# Mutations in a nanobody modelled against flagellar FliJ

A lone phenylalanine stands out on this helical face of the flagellar protein FliJ, amid many charged side chains and a few aliphatic ones. The binder is a 114-residue nanobody. All structures and binding effects described here are computed rather than measured.

Target: MTTRALPLNRLVELREREVDRLTADFAAREAMRQRYVGNIERMQALCRESGASGSVSPALAANFAGYKESLIQLAESHRTDLAAHEAQMVVAQQALHQAARGHEVLRQVVEKQAHALQRAEGVREQKRVDDLASQVWLRGRS

Starting binder: QVQLVETGGGLVQPGGSLRLSCTASGFTFSANFMTWYRQAPGKQRELVAVISTRTGVTNYTDSVRGRFTISRDNTKNMVYLQMNSLKPEDTAVYYCNVLSSDSWGQGTQVTVSS

Backbone model:
């Protein structure tokens, strides 16, 4: 049983689409990282602002302290998520670079194969031309 | 060997524009993926934009989408980054590269300050 292999040019195209897809995925991961950073910065800004009300009520002061503590805890939770996301982005970047390298290696193989086929076809065509010239010469004698 | 030369950086006011240029050699330019990265002080180098030089397909990070445009000229082996509506957050050294390479040029400094 013979399995039909994909032509090398088709494999280069498939690898190119994979690089395109991984690039878009990495861009989306960068967008998510920016959202984490922005959310953390907003929570920190709210903590800095939360003492500006001017209230003297003990109950209201206790509510502001609880609010600030909740923001601090939420910001730390987001920092943990950001660190995990950034670690995943390092892996994703390595995968993208590996895919790009694999694409380039395959493209070079295809380029070398195409040049070799062109040289081989040129040799066969020259032989056909030489053979035909010899046949014409021999017919002209007879 | 991959060689990359970035030019076109400078000092601009917020809202201004710059066009970066990259001259590339040492690889088959017209069938590759060209990139722009940037590195702000104290931060890791981050991907900004990618273009397939064969097809012209582009990708951008969200922070620059709609403001920056990557383009290429396969006859000159050049990649460009048109940067519009510049913000102080865009201040960085900008590097071009081919996606398959870990070799870097010197980059070009972009500073956005009032």

Numbering is sequential along each chain and follows no antibody scheme. That phenylalanine, target F26, lies against L47 of the binder's framework. The binder's CDR1 and CDR2 loops meet target residues around E16, T23 and H103, while CDR3 reaches L96, A100 and R101. Each design is made from, and compared with, the best one so far, called the parent.

Design 1. The mutation is L to I at position 99 in CDR3, where the leucine rests against target L96 and A100. With this change, predicted affinity falls sharply. No reliable pose emerges, so contacts cannot explain the loss. Isoleucine has the same volume but branches nearer the backbone, and its shape may fit poorly here. The parent stays.

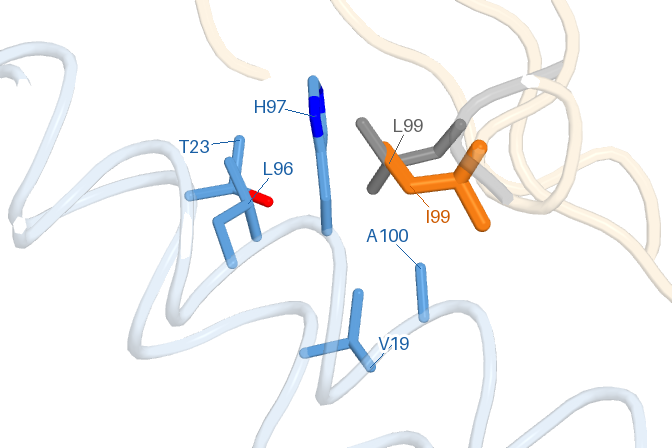
L to I at position 99, overlaid on the parent's pose near target L96 and A100, with the old side chain gray, the new one orange and target residues blue. The close-ups each come from a single predicted structure, whose polar contacts are dashed; the description keeps to bonds found in a majority of the models.

Design 2. CDR2 receives R to N at position 54 and V to R at position 57. Binder R54 forms a salt bridge with target E16, while V57 has no lasting contact. Predicted binding improves. N54 hydrogen-bonds to target R107, which binder T28 releases, and binder S100 gains a hydrogen bond to target E104. R57 sits near the like-charged target R17. The new hydrogen bonds may outweigh the lost interactions, but neither mutation can be credited alone. This design becomes the parent.

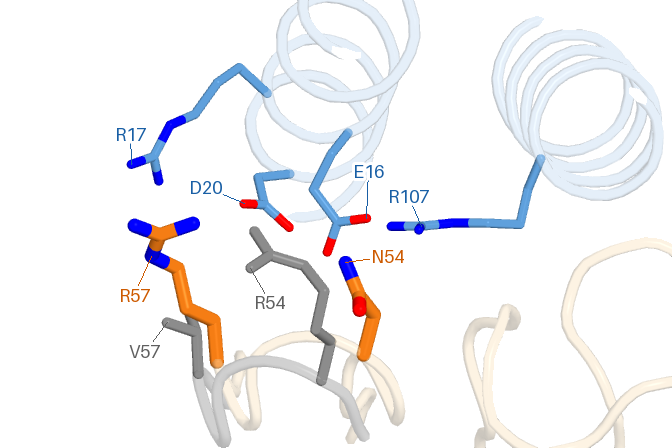
R to N at position 54 and V to R at position 57, with target E16, R17, D20 and R107.

Design 3. The mutations are T to Y at position 28 in CDR1 and L to V at position 99. Binder T28 only grazes target Q108 and E111, and L99 lies against target L96 and A100. According to the prediction, this variant binds far worse than the parent. Its placement is too uncertain to show which change is responsible, and it is set aside.

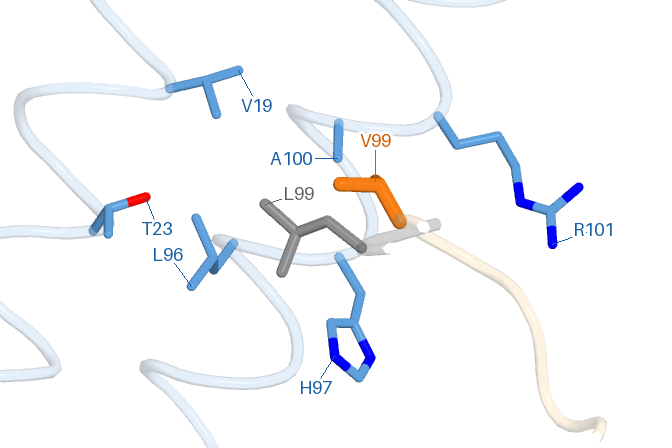
L to V at position 99, overlaid on the parent's pose near target L96, H97 and A100.

Design 4. This design combines T to Y at position 28, F to W at position 33 in CDR1, and N to R at position 54. In the parent, T28 skims target Q108 and E111, F33 contacts target E16, V19 and H103, and N54 hydrogen-bonds to target R107. The modelled effect is stronger binding. Y28 lies against R107, W33 keeps the phenylalanine's contacts and adds a hydrogen bond to target D20, and R54 restores the E16 salt bridge. Binder A31 loses target R107, and binder N32 loses its bond to target E104. Tryptophan offers a broad ring and an NH donor, which plausibly suits this partly acidic patch, though the gain belongs to the set. All three mutations carry forward.

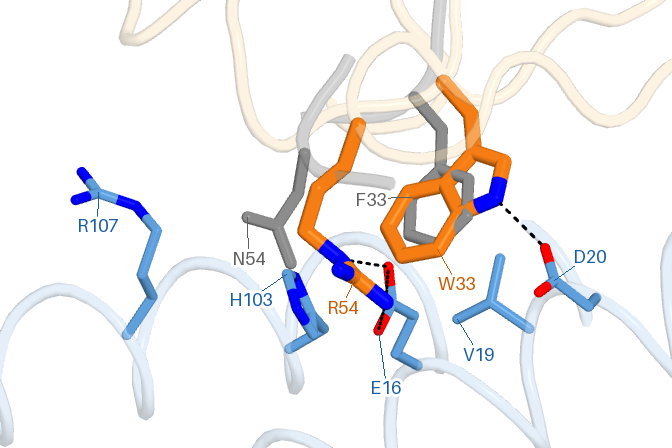
F to W at position 33 and N to R at position 54, with target E16, V19, D20, H103 and R107.

Design 5. The single mutation is L to V at position 99, where the leucine now contacts only target L96. It is predicted to make a far tighter binder. V99 reaches both L96 and A100, and binder W33 takes over contact with target T23 from binder N59. The shorter side chain may let the neighbouring tryptophan settle against the helix. Design 3 also carries valine but has F33 and N54, so the benefit appears to depend on its surroundings. This design is the new parent.

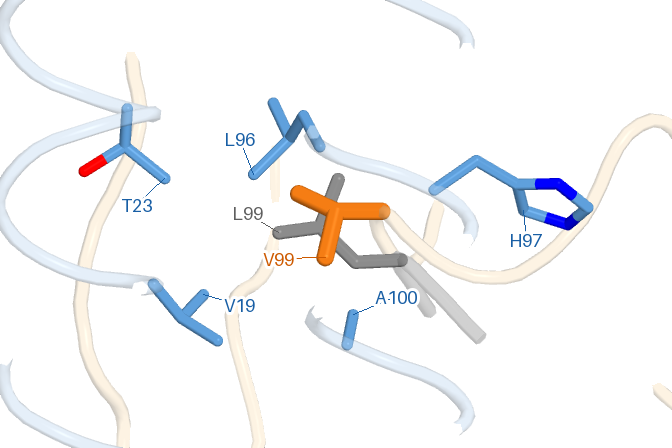
L to V at position 99, with target V19, T23, L96 and A100.

Design 6. The mutation is S to G at position 101 in CDR3, where the serine just brushes target H97. In the model, this is a neutral change for binding. Glycine remains equally peripheral, binder S100 gains contact with H97, and binder V99 loses target A100. The serine side chain probably contributes little. The parent is retained.

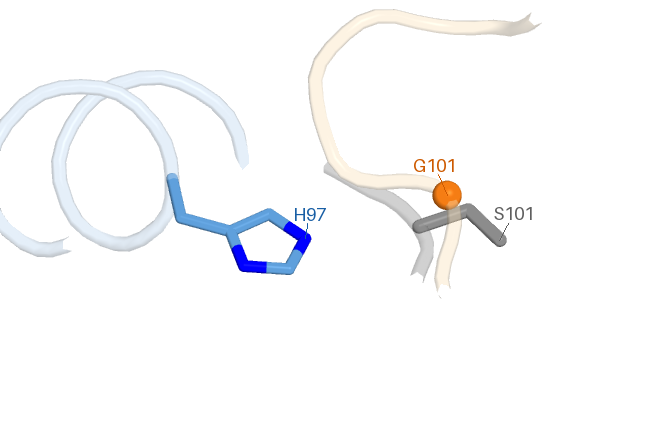
S to G at position 101, with target H97.

Design 7. CDR1 receives Y to T at position 28 and W to I at position 33. Y28 rests on target R107, while W33 contacts target E16, V19, T23 and H103 and hydrogen-bonds to D20. Computed affinity drops steeply, and the model cannot place the binder with confidence. Isoleucine lacks the ring and its donor, a plausible cause, but the two mutations are not separated. Neither is kept.

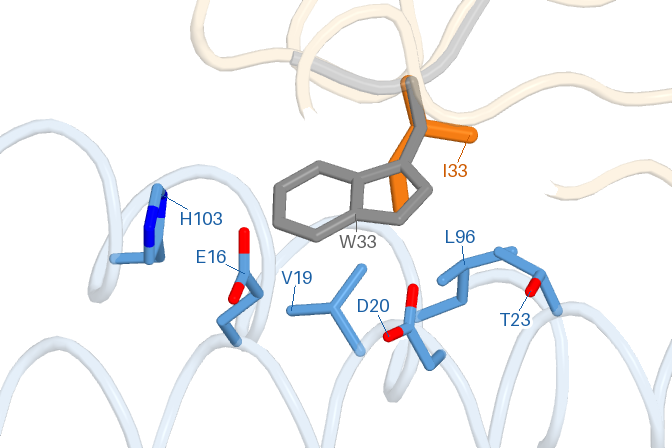
W to I at position 33, overlaid on the parent's pose near target E16, V19, D20, T23 and H103.

Design 8. The mutations are Y to D at position 28, which contacts target R107, and S to T at position 100 in CDR3, which makes a backbone hydrogen bond to target H97. Predicted binding is about unchanged. D28 gives up R107 and sits near the like-charged target E111. T100 keeps the H97 bond, adds a backbone bond to target R101, and lies against A100 and R101. Binder A31 and N59 gain contacts with target R107 and T23 respectively, while V99 loses A100. Gains and losses may cancel, and the parent stays.

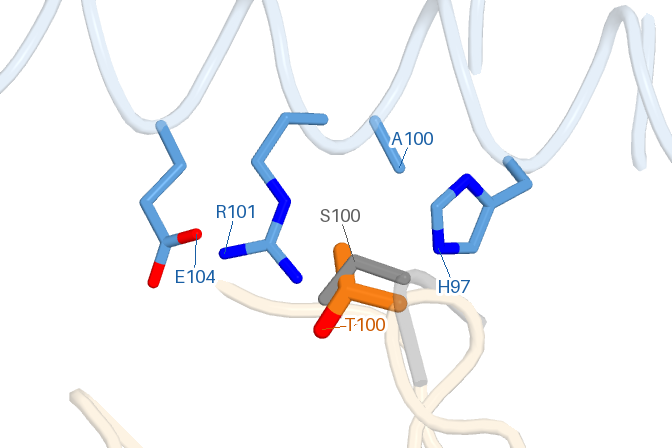
S to T at position 100, with target H97, A100, R101 and E104.

Design 9. The mutations are A to V at position 31 in CDR1, and S to T at position 101 and D to H at position 102 in CDR3. Binder A31 lightly touches target H103 and R107, and the other two graze target H97. The prediction puts this variant far below the parent, with no dependable pose. Each replacement is bulkier and might crowd the interface or alter a loop, but the cause is unresolved. The design is dropped.

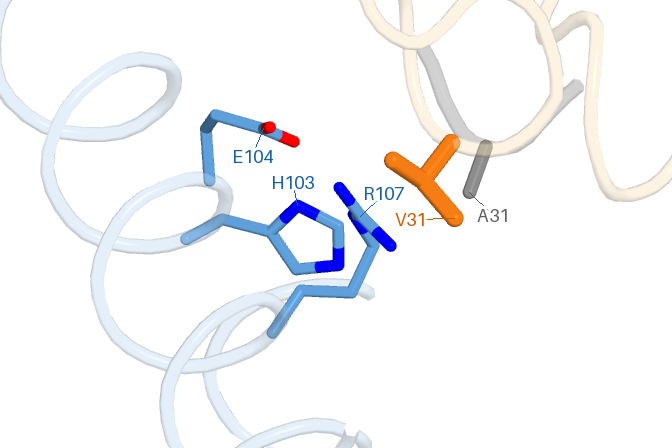
A to V at position 31, overlaid on the parent's pose near target H103, E104 and R107.

Design 10. The mutation is W to N at position 33, replacing the ring that spans target E16, V19, T23 and H103 and bonds to D20. The modelled effect is a large loss of binding, without a trustworthy pose. Asparagine can donate a hydrogen bond, but it probably lacks the reach and nonpolar surface needed here. The parent stands.

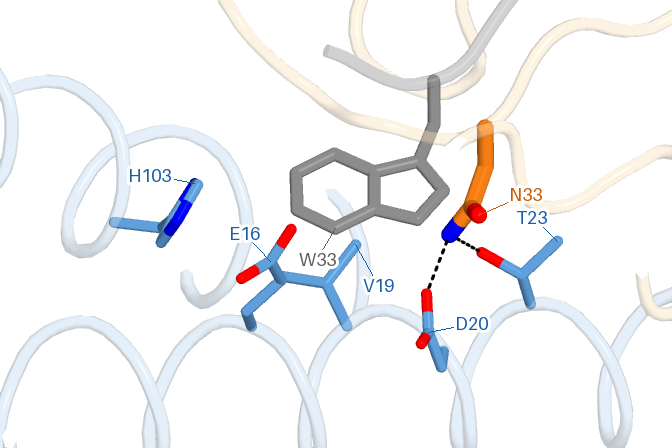
W to N at position 33, with target E16, V19, D20, T23 and H103.

Design 11. This design pairs W to L at position 33 with R to V at position 57. W33 occupies the patch around target V19 and H103, and both it and R57 engage target D20, the arginine through a salt bridge. The pair likely makes a far looser binder, and the model finds no settled arrangement. Both polar links to D20 are removed along with the ring, so the loss cannot be apportioned. Neither mutation carries forward.

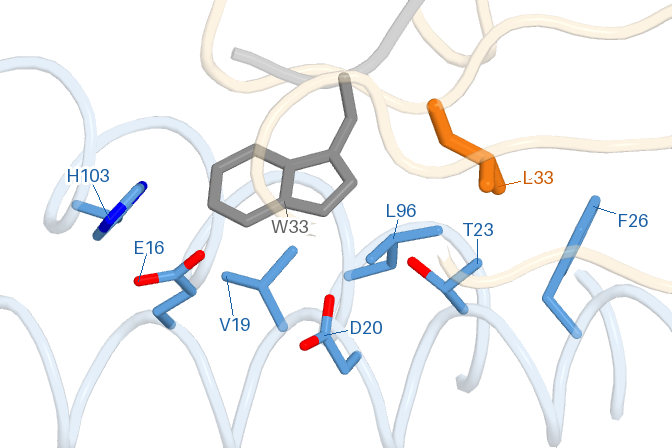
W to L at position 33, with target V19, D20, T23, F26 and H103.

Design 12. CDR2 receives V to N at position 50, which lies against target T23, and T to Q at position 55, which skims target E16. Together they are a major predicted setback, leaving the pose uncertain. An amide may be costly to bury where valine sat, though the glutamine could also contribute. The parent is unchanged.

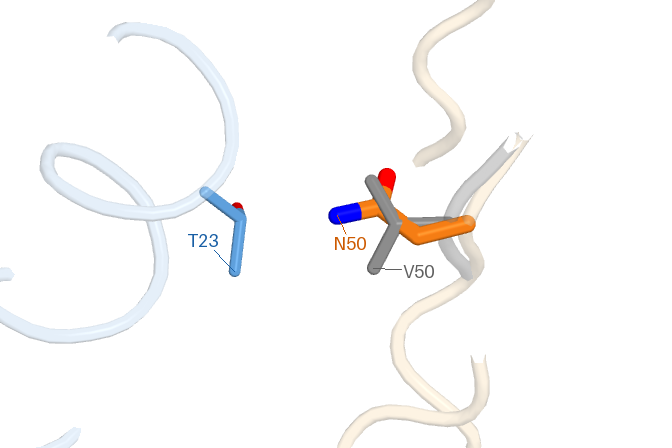
V to N at position 50, overlaid on the parent's pose beside target T23.

Design 13. The mutation is S to V at position 100, the site of the backbone hydrogen bond to target H97. Predicted affinity falls markedly. V100 keeps that bond and adds contact with target A100 and R101, but binder W33 loses target T23 and binder L47 loses its backbone bond to target E30. Similarly shaped threonine is tolerated in design 8, alongside another mutation, so a hydroxyl may matter here. The contacts explain the loss only partly, and serine stays.

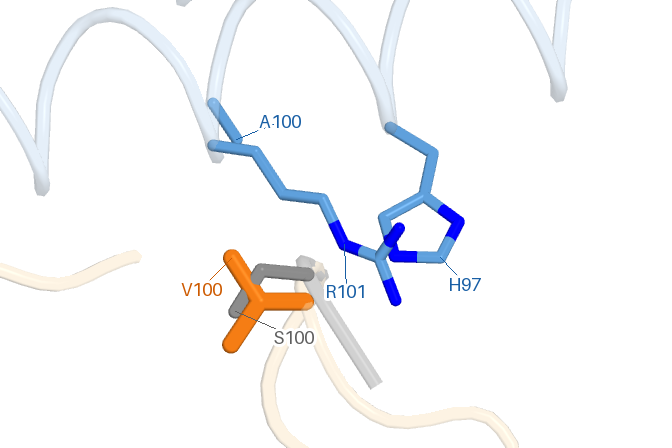
S to V at position 100, with target H97, A100 and R101.

Design 14. The mutation is W to F at position 33, again altering the residue that contacts target E16, V19, T23 and H103 and bonds to D20. Computed binding is greatly reduced, and no convincing pose results. Phenylalanine is aromatic but smaller and cannot donate a side-chain hydrogen bond. It supports a pose in earlier designs with L99, yet not here or in design 3, suggesting that V99 needs the larger ring beside it. Tryptophan is retained.

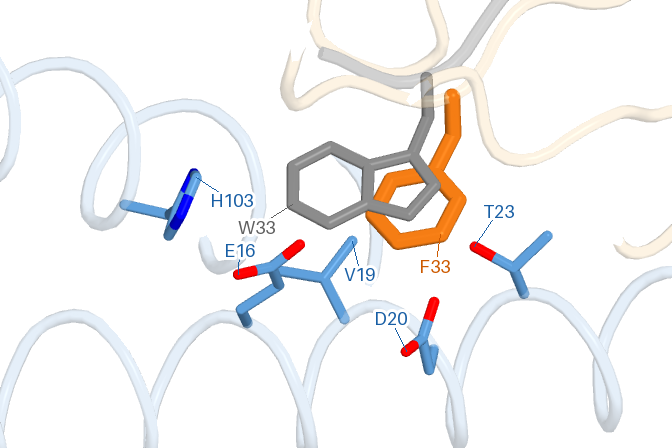
W to F at position 33, with target E16, V19, D20, T23 and H103.

Design 15. The mutations are Y to Q at position 28, which rests on target R107, and T to R at position 55, at the fringe of target E16. According to the prediction, the variant binds far more weakly than the parent, and its placement is unreliable. Design 8 tolerates losing the tyrosine, so suspicion may fall on adding an arginine near binder R54 and R57, but this is untested. The parent stays.

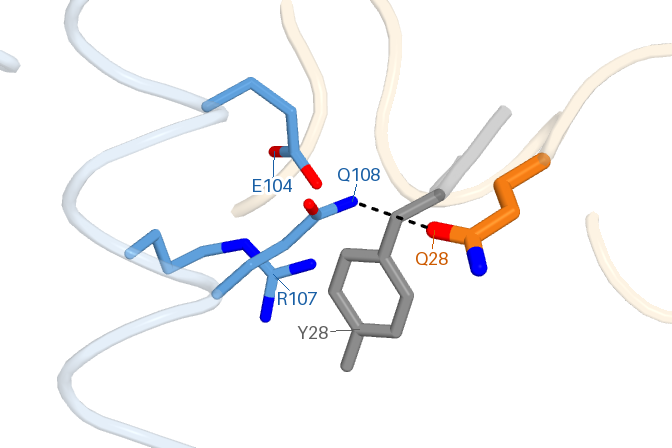
Y to Q at position 28, with target E104, R107 and Q108.

The best overall is design 5, which has a confidently modelled interface and is predicted to bind far better than the starting binder. It carries T to Y at position 28, F to W at position 33, V to R at position 57 and L to V at position 99.

Final binder: QVQLVETGGGLVQPGGSLRLSCTASGFYFSANWMTWYRQAPGKQRELVAVISTRTGRTNYTDSVRGRFTISRDNTKNMVYLQMNSLKPEDTAVYYCNVVSSDSWGQGTQVTVSS

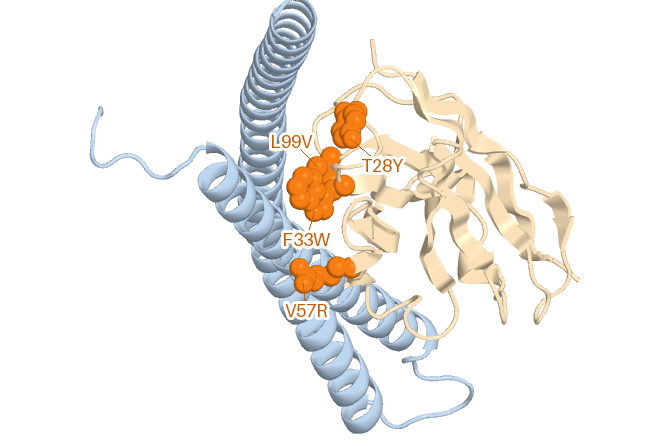
The final complex, with the target pale blue, the binder pale orange and side chains that differ from the start as orange spheres.

The predictions favor tryptophan at binder position 33, covering target E16, V19, T23 and H103 and bonding to D20, together with a compact valine at position 99 against target L96 and A100. Arginines at binder positions 54 and 57 complement target E16 and D20, although their separate contributions are unresolved. Position 100 appears to prefer a small hydroxyl-bearing residue near target H97. Tyrosine at position 28 fits against target R107 but may be replaceable, and position 101 tolerates glycine.

The best design also keeps nonpolar binder L47 against target F26 and V50 against target T23. Its framework residues K43, E46 and D62 form salt bridges with target E41, R33 and R35 respectively, none tested by mutation. The predictions disfavor smaller residues at position 33 alongside V99, valine at position 100 and, in the starting binder, isoleucine at position 99. Less certainly, they argue against a polar residue at position 50 and added bulk at positions 31, 55, 101 and 102.